# Mutating a minibinder against a Flavobacteriaceae GDSL family lipase

The target is a GDSL family lipase from Flavobacteriaceae.

Target sequence: MSKSFLPIVFLLLLFSCKEKSQKMYNSTNKLIKYSGRFEKISDTKTALISSASSAEFTVKGDSVTIYVQSENTVRNYFVIAINDEYQKRYKLEGDSIQKITLKTPKKESNKIGIYKATEASSGNIIFHGFDAFDLISTDEKPFLIEFIGDSITCGALADNSDIDCNEGEYIDQHNAYLAYGPRLARTLNADFILSSVSGMGMYRNWNDENIEEPIMPQVYENLYLNTDSSKKYAFKTQPDMVSICLGTNDMSDGDGVKNRLPFNEEKYTENYINFVETIYSHYPNTQVVLLNSPMVSGDKNTTLISCLKNVKDHFKDKEIKIFEFDELLVNGCNYHPSIQDHKEIATQLLPFFKQVLNQ

Starting binder sequence: SLKEDFERVEAYFRELSRESGGKPFTAEEFRRRLPNQTPNEELLEIIERALRLAEKNGDTRYDAPRALMILGEIYFGLHFPGERKF

Predicted structure:
Amino acid sequence: MSKSFLPIVFLLLLFSCKEKSQKMYNSTNKLIKYSGRFEKISDTKTALISSASSAEFTVKGDSVTIYVQSENTVRNYFVIAINDEYQKRYKLEGDSIQKITLKTPKKESNKIGIYKATEASSGNIIFHGFDAFDLISTDEKPFLIEFIGDSITCGALADNSDIDCNEGEYIDQHNAYLAYGPRLARTLNADFILSSVSGMGMYRNWNDENIEEPIMPQVYENLYLNTDSSKKYAFKTQPDMVSICLGTNDMSDGDGVKNRLPFNEEKYTENYINFVETIYSHYPNTQVVLLNSPMVSGDKNTTLISCLKNVKDHFKDKEIKIFEFDELLVNGCNYHPSIQDHKEIATQLLPFFKQVLNQ
Amino acid sequence: SLKEDFERVEAYFRELSRESGGKPFTAEEFRRRLPNQTPNEELLEIIERALRLAEKNGDTRYDAPRALMILGEIYFGLHFPGERKF
Repeated sequence: MSKSFLPIVFLLLLFSCKEKSQKMYNSTNKLIKYSGRFEKISDTKTALISSASSAEFTVKGDSVTIYVQSENTVRNYFVIAINDEYQKRYKLEGDSIQKITLKTPKKESNKIGIYKATEASSGNIIFHGFDAFDLISTDEKPFLIEFIGDSITCGALADNSDIDCNEGEYIDQHNAYLAYGPRLARTLNADFILSSVSGMGMYRNWNDENIEEPIMPQVYENLYLNTDSSKKYAFKTQPDMVSICLGTNDMSDGDGVKNRLPFNEEKYTENYINFVETIYSHYPNTQVVLLNSPMVSGDKNTTLISCLKNVKDHFKDKEIKIFEFDELLVNGCNYHPSIQDHKEIATQLLPFFKQVLNQ
Repeated sequence: SLKEDFERVEAYFRELSRESGGKPFTAEEFRRRLPNQTPNEELLEIIERALRLAEKNGDTRYDAPRALMILGEIYFGLHFPGERKF
């Protein structure tokens, strides 16, 4: 009796021990979903360029090992999310390939997302690929939203959890994944693209009258959001909605040292109109919305809203809508929105975005 | 230090905002409400520069949140020299 049962039990255990090992998947695998601004560097390397640019992939099994590298030889940051839930902001120090092993939830499959936390100017995050037991297609989202903006849209100065305010470098408090745009898109079950550069405006930048530096309309069509026009953004994926938050830097008084001209309503409005025409030239069927700023108040805000209304009125045959923040949300570093402020911004925008997307 | 003196000025304006219920005040009232005992002459000069710039641009009324924003922009330029971002 005992000898006949023992061989059967051992045979079943041996079959269980012959499970498959993990496979190596390169960053160029067709089942990886890239969003934002990215570039294939080689057959095994893909650059994540600007804020919240991402690689998403859906795996089976209980673990995944990710291979990432910073081009910046000092440091850079990226975020990992699992099933659209924030896990951690990772610091990459130096430029060596880093290996990160994640334990995944007990589900049939799990979506892994890697998001650049920092802006294009900080240098690329190079995604090499991952080890996993199996790779399947990632579910498509019903909507795509593009967010065009500046430091607020980038999530600059929002995350002081590692390095406190006014310490370290400017990049050290960036978290684009926790900025208002990606928060809002996740709530709406939408994909997102950020096209944003800190300090940039519509006709002038923070502390520059468009003399030394390019403005957002001058870099928007370039893949790297800078003056390098040798690599163009393809505008391949059509957003259902484009949200624009630019004007904070145009309204700024600057650093109190460099000469700063009075705000020019006509230049701002004219450049804004031309920029919206550029957006429609790439996205003829998108819904454009205009935001004022959670960093602008008082008479400056009255002027800003007046300019936005003139932009809307120029496009009579388009259904451009304006959202107005009515208070400052500036509890983060250097009077930028905090992570909690970004959550509040997303909460206030949600009913407005639902209305626009359901029309 | 500049950072410590800035934080003291910031604390003054946060308390003022709380006490005033957000009522606006003039540039002269803003000057008068600055901490009298900051040892940092660089910070005082920066604050005066901000007030003159705001007056030049027609900003004649302040509330405490706006005063903090002006100070924040100037302090940002000092802390991140060569950065063009805000």

All structures and outcomes here are computed predictions, and none rests on a binding measurement.

1. The first design gives the starting binder lysine in place of Arg14, glutamine in place of Gly77 and methionine in place of Arg84. Computed binding goes down, and the starting binder remains the parent. No reliable placement emerges, so new contacts cannot be read. Methionine cannot keep Arg84's salt bridge to target Glu213, and glutamine may crowd target Trp206 and Asp255.

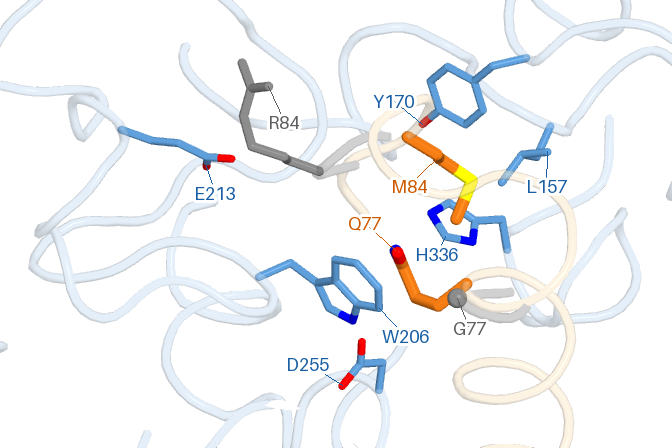
Binder Met84 and Gln77, overlaid on the parent's pose near target Trp206, Glu213 and Asp255, with old side chains gray, new ones orange and target residues blue. In every panel, a dashed line is a polar contact in that particular model; a bond that most other predictions lack is treated as absent in the text.

2. With arginine in place of Ile46 and alanine in place of Gly77, computed binding goes up sharply. Ile46, in the binder's third helix, had no lasting contact; arginine hydrogen-bonds to the backbone of target Asp255 and lies against Gly256 and Val257. In the fourth helix, alanine's methyl group meets target Trp206 and Asp255, which glycine only grazed. Either mutation could contribute, and both enter the new parent.

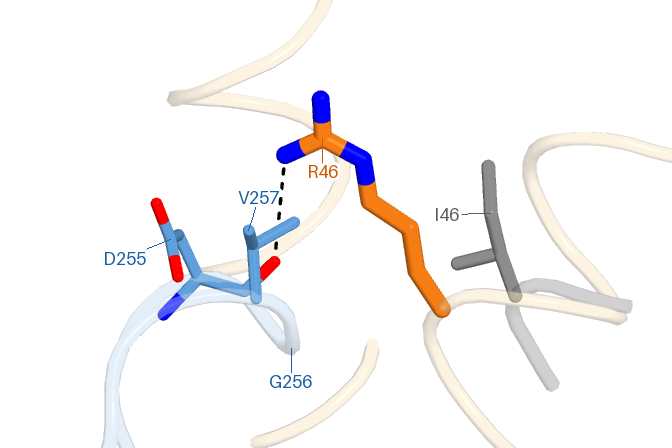
Arginine in place of binder Ile46, beside target Asp255, Gly256 and Val257.

3. Glycine in place of Glu73 and tryptophan in place of Ala77 send computed binding far down, and neither is kept. Glu73 hydrogen-bonded to target Trp206 and the backbone of Asp253 and Gly254; glycine has no side chain to do this. Tryptophan, despite its bulk, packs against the same target residues as alanine. Losing the glutamate's network is a plausible cause, though crowding could also matter.

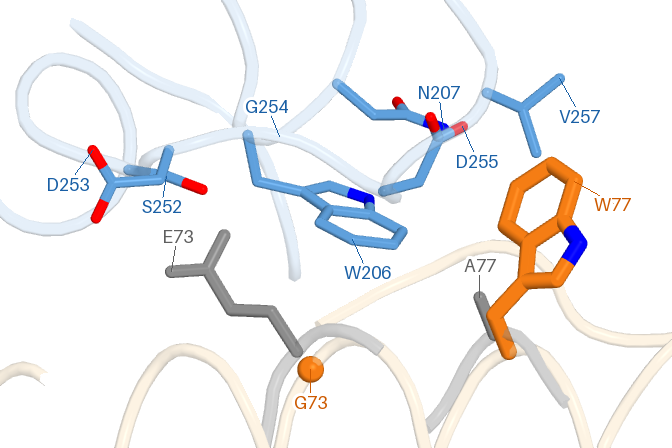
Binder Gly73 and Trp77, with target Trp206 and the Ser252 to Asp255 loop.

4. The binder's tail takes methionine in place of Glu83 and isoleucine in place of Arg84. Computed binding goes down, so the parent stands. Methionine rests on target Tyr170 as glutamate did, but uncharged isoleucine gives up the salt bridge to target Glu213. Both replacements of Arg84 accompany a decline, suggesting that this charge pair is useful.

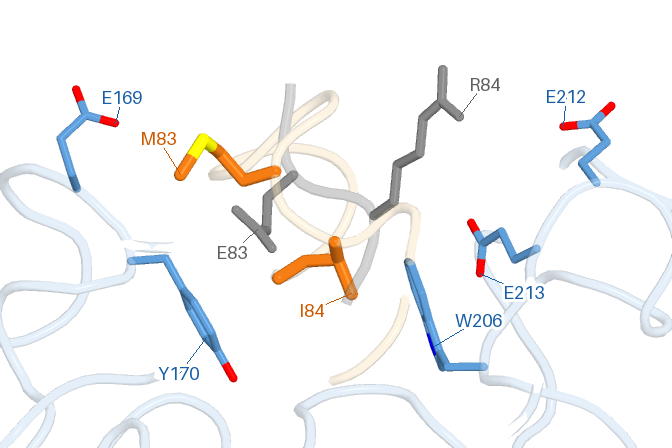
Binder Met83 and Ile84, near target Tyr170, Trp206 and Glu213.

5. Next come glutamate in place of Lys3 and isoleucine in place of Glu73. Computed binding goes down, and both are dropped. Glu3, in the first helix, gains contact with target Asn166. Isoleucine still packs against target Trp206 and Ser252 but loses the glutamate's hydrogen bonds. As with glycine, the inference is that position 73 benefits from a hydrogen-bond acceptor, even near the negative charge of target Asp253.

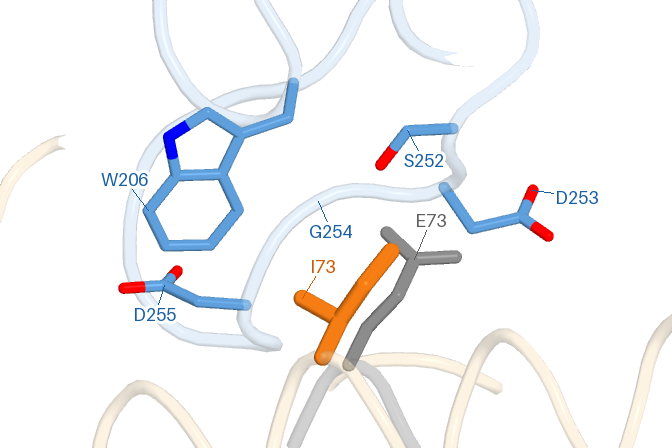
Isoleucine in place of binder Glu73, among target Trp206, Ser252, Asp253, Gly254 and Asp255.

6. For arginine in place of Leu68 and valine in place of Phe86, computed binding goes down, leaving the parent unchanged. Arginine lies against target Tyr335 as leucine did. At the binder's last position, valine retains target Trp206 and His336 but loses Met295 and a backbone hydrogen bond to Gly199. It may be too small for the space the phenyl ring filled.

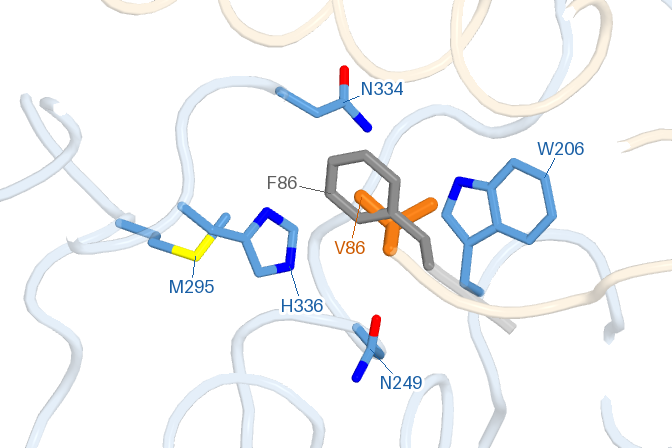
Valine in place of binder Phe86, near target Trp206, Met295 and His336.

7. This design has threonine in place of Arg49, asparagine in place of Lys85 and leucine in place of Phe86. Computed binding again goes down, and none is retained. Threonine keeps the contact with target Gly256, and asparagine hydrogen-bonds to target Tyr170 and Trp206. Leucine, like valine, misses target Met295, while binder Glu73 loses its bond to target Trp206. The new polar contacts apparently do not offset these losses.

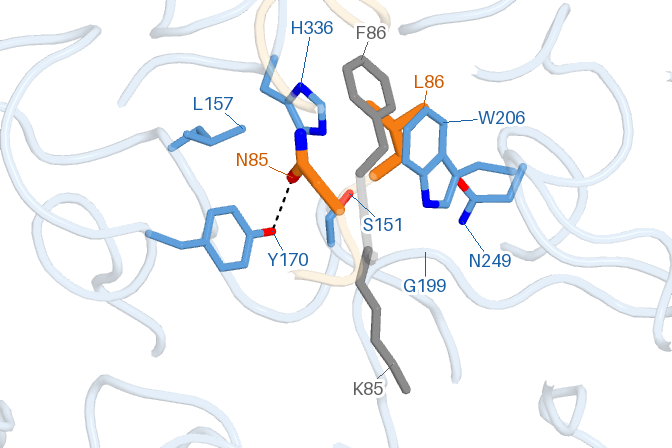
Binder Asn85 and Leu86, with target Ser151, Tyr170, Trp206 and His336.

8. Glutamine in place of Arg14 and tryptophan in place of Leu68 bring computed binding down steeply, so the parent stays. Arg14 only brushed target Tyr335, while Leu68 sat against it. The larger tryptophan may not fit there, but the predicted complex is too uncertain to show this.

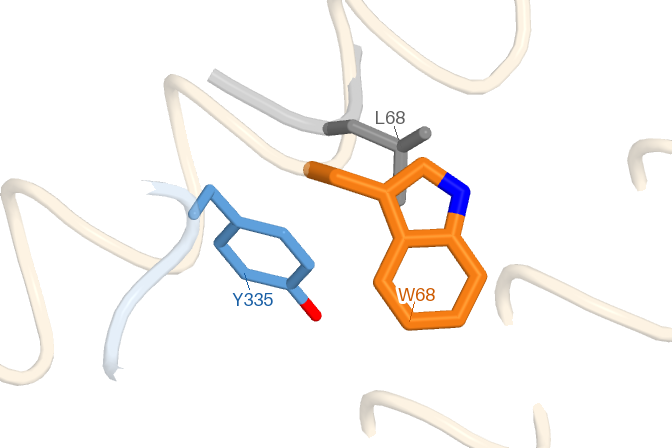
Tryptophan in place of binder Leu68, beside target Tyr335.

9. The binder receives tyrosine in place of Met69, methionine in place of Phe80 and phenylalanine in place of Lys85. Computed binding goes down a long way, and all are discarded. In the parent, Met69 contacts target Met295 and Tyr335, Phe80 contacts target Glu169 and Tyr170, and Lys85 contacts target Tyr170 and Ser198. The mutant finds no dependable position, leaving the cause unresolved.

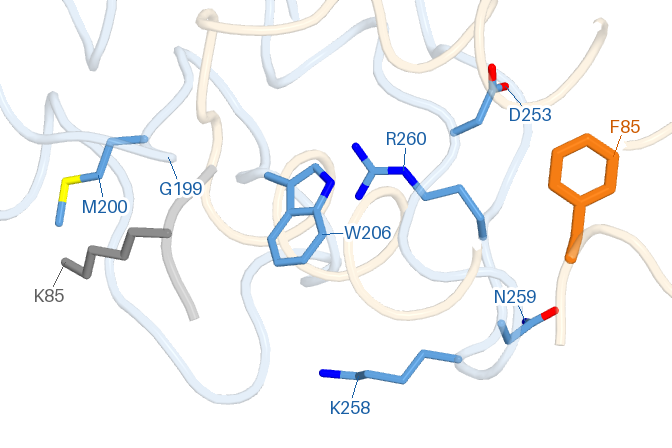
Phenylalanine in place of binder Lys85, overlaid on the parent's pose, with target Gly199, Met200 and Trp206.

10. With valine in place of Ala50 and proline in place of Lys85, computed binding goes up, and this becomes the parent. Alanine hardly reached target Gly256, whereas valine packs against target Asp253. Proline exchanges lysine's contacts for packing on target Trp206 and a backbone hydrogen bond to Gly199. Its ring may steady the tail, though the gain cannot be assigned to either mutation alone.

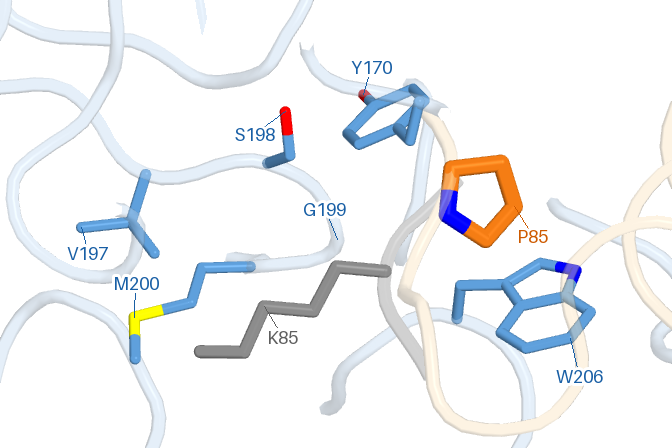
Proline in place of binder Lys85, near target Tyr170, Gly199 and Trp206.

11. Tyrosine in place of Arg46, aspartate in place of Leu53 and tyrosine in place of Phe80 make computed binding go down markedly. The parent is retained. Tyr46 touches target Val257 but loses arginine's bond to the backbone of Asp255. Asp53 trades packing on target Asn259 and Arg260 for a bond to Arg260's backbone. Tyr80 keeps phenylalanine's contacts, so the third-helix mutations are the likelier cause.

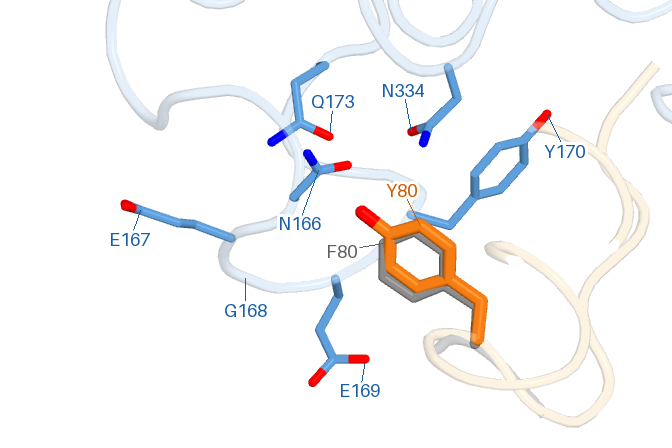
Tyrosine in place of binder Phe80, beside target Glu169 and Tyr170.

12. Another design combines methionine in place of Phe76, lysine in place of His79 and tyrosine in place of Phe80. Computed binding goes up, and all three are carried forward. Flexible methionine keeps the packing on target Leu157 and Tyr170 and adds Asn334. Lysine preserves histidine's bond to the backbone of target Asn166, and tyrosine still lies against target Glu169 and Tyr170. These modest changes only partly explain the gain, but suggest that Tyr80 was not the problem in design 11.

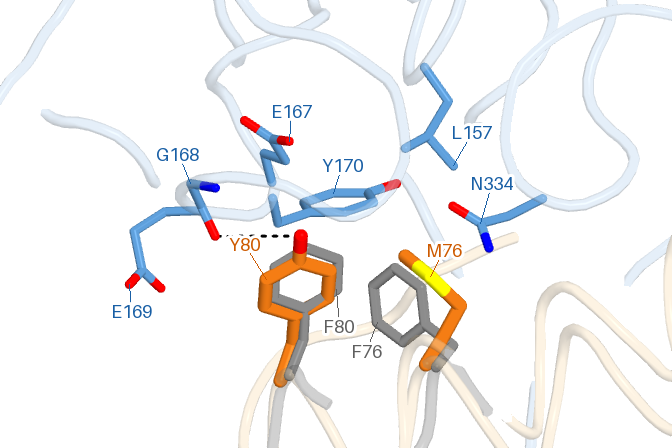
Binder Met76 and Tyr80, with target Leu157, Glu169, Tyr170 and Asn334.

13. With aspartate in place of Thr26, aspartate in place of Asn57 and valine in place of Ala67, computed binding goes down, and the parent holds. Binder positions 26 and 67 make no persistent target contact before or after. Asn57 hydrogen-bonded to the backbone of target Arg260 and packed against Pro262. Aspartate loses that bond, perhaps because it lacks the amide's hydrogen-bond donor.

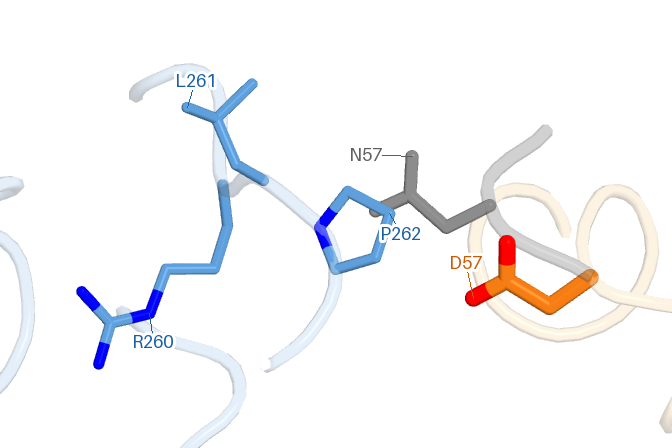
Aspartate in place of binder Asn57, near target Arg260, Leu261 and Pro262.

14. Alanine in place of Leu53 and glutamate in place of Arg66 take computed binding down, and neither is adopted. Leu53 only skimmed target Lys258 to Arg260, but Arg66 formed a salt bridge with target Asp253. Neither replacement holds a target contact. Reversing the charge removes an unfavorable approach to target Lys300, yet the lost salt bridge probably matters more.

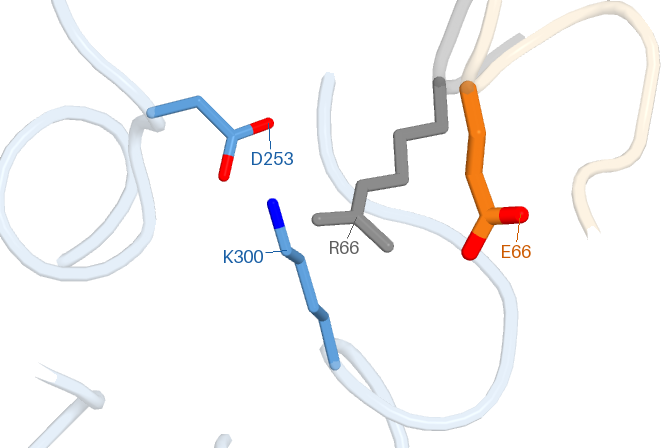
Glutamate in place of binder Arg66, with target Asp253 and Lys300.

Design 12 is the best overall, with a confidently modelled interface and computed binding far above the start. Its mutations are Arg46, Val50, Met76, Ala77, Lys79, Tyr80 and Pro85.

Final binder sequence: SLKEDFERVEAYFRELSRESGGKPFTAEEFRRRLPNQTPNEELLERIERVLRLAEKNGDTRYDAPRALMILGEIYMALKYPGERPF

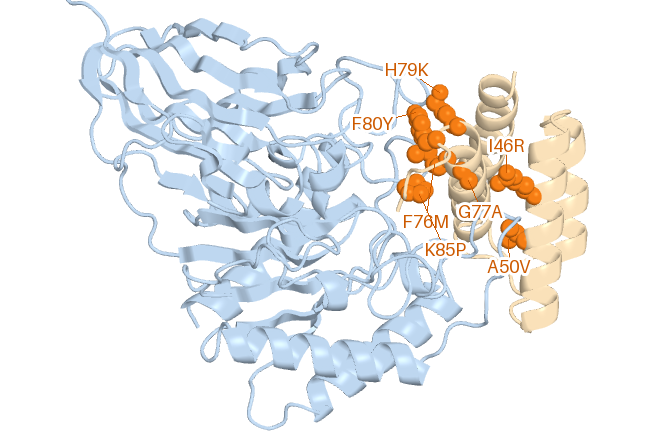
The final complex, with the target pale blue, the binder pale orange and mutated side chains as orange spheres.

Along the target loop from Ser252 to Pro262, the predictions favor polar side chains that supply hydrogen bonds or complementary charge: binder Arg46 at target Asp255, Asn57 at the Arg260 backbone, Arg66 at Asp253, and Glu73 at Trp206 and the loop backbone. Compact side chains at binder positions 50 and 77 add packing beside them.

In the binder's tail, they favor arginine at 84 for target Glu213, proline at 85 against target Trp206, and phenylalanine at 86 among target Trp206, Met295 and His336. Binder Met76 and an aromatic ring at 80 suit target Tyr170, Lys79 bonds to target Asn166, and Leu68 and Met69 cover target Tyr335.

The predictions argue against removing these polar partners, shrinking binder Phe86, or enlarging binder positions 68 and 77 beyond leucine and alanine. Because every design changes several residues together, each preference remains an inference.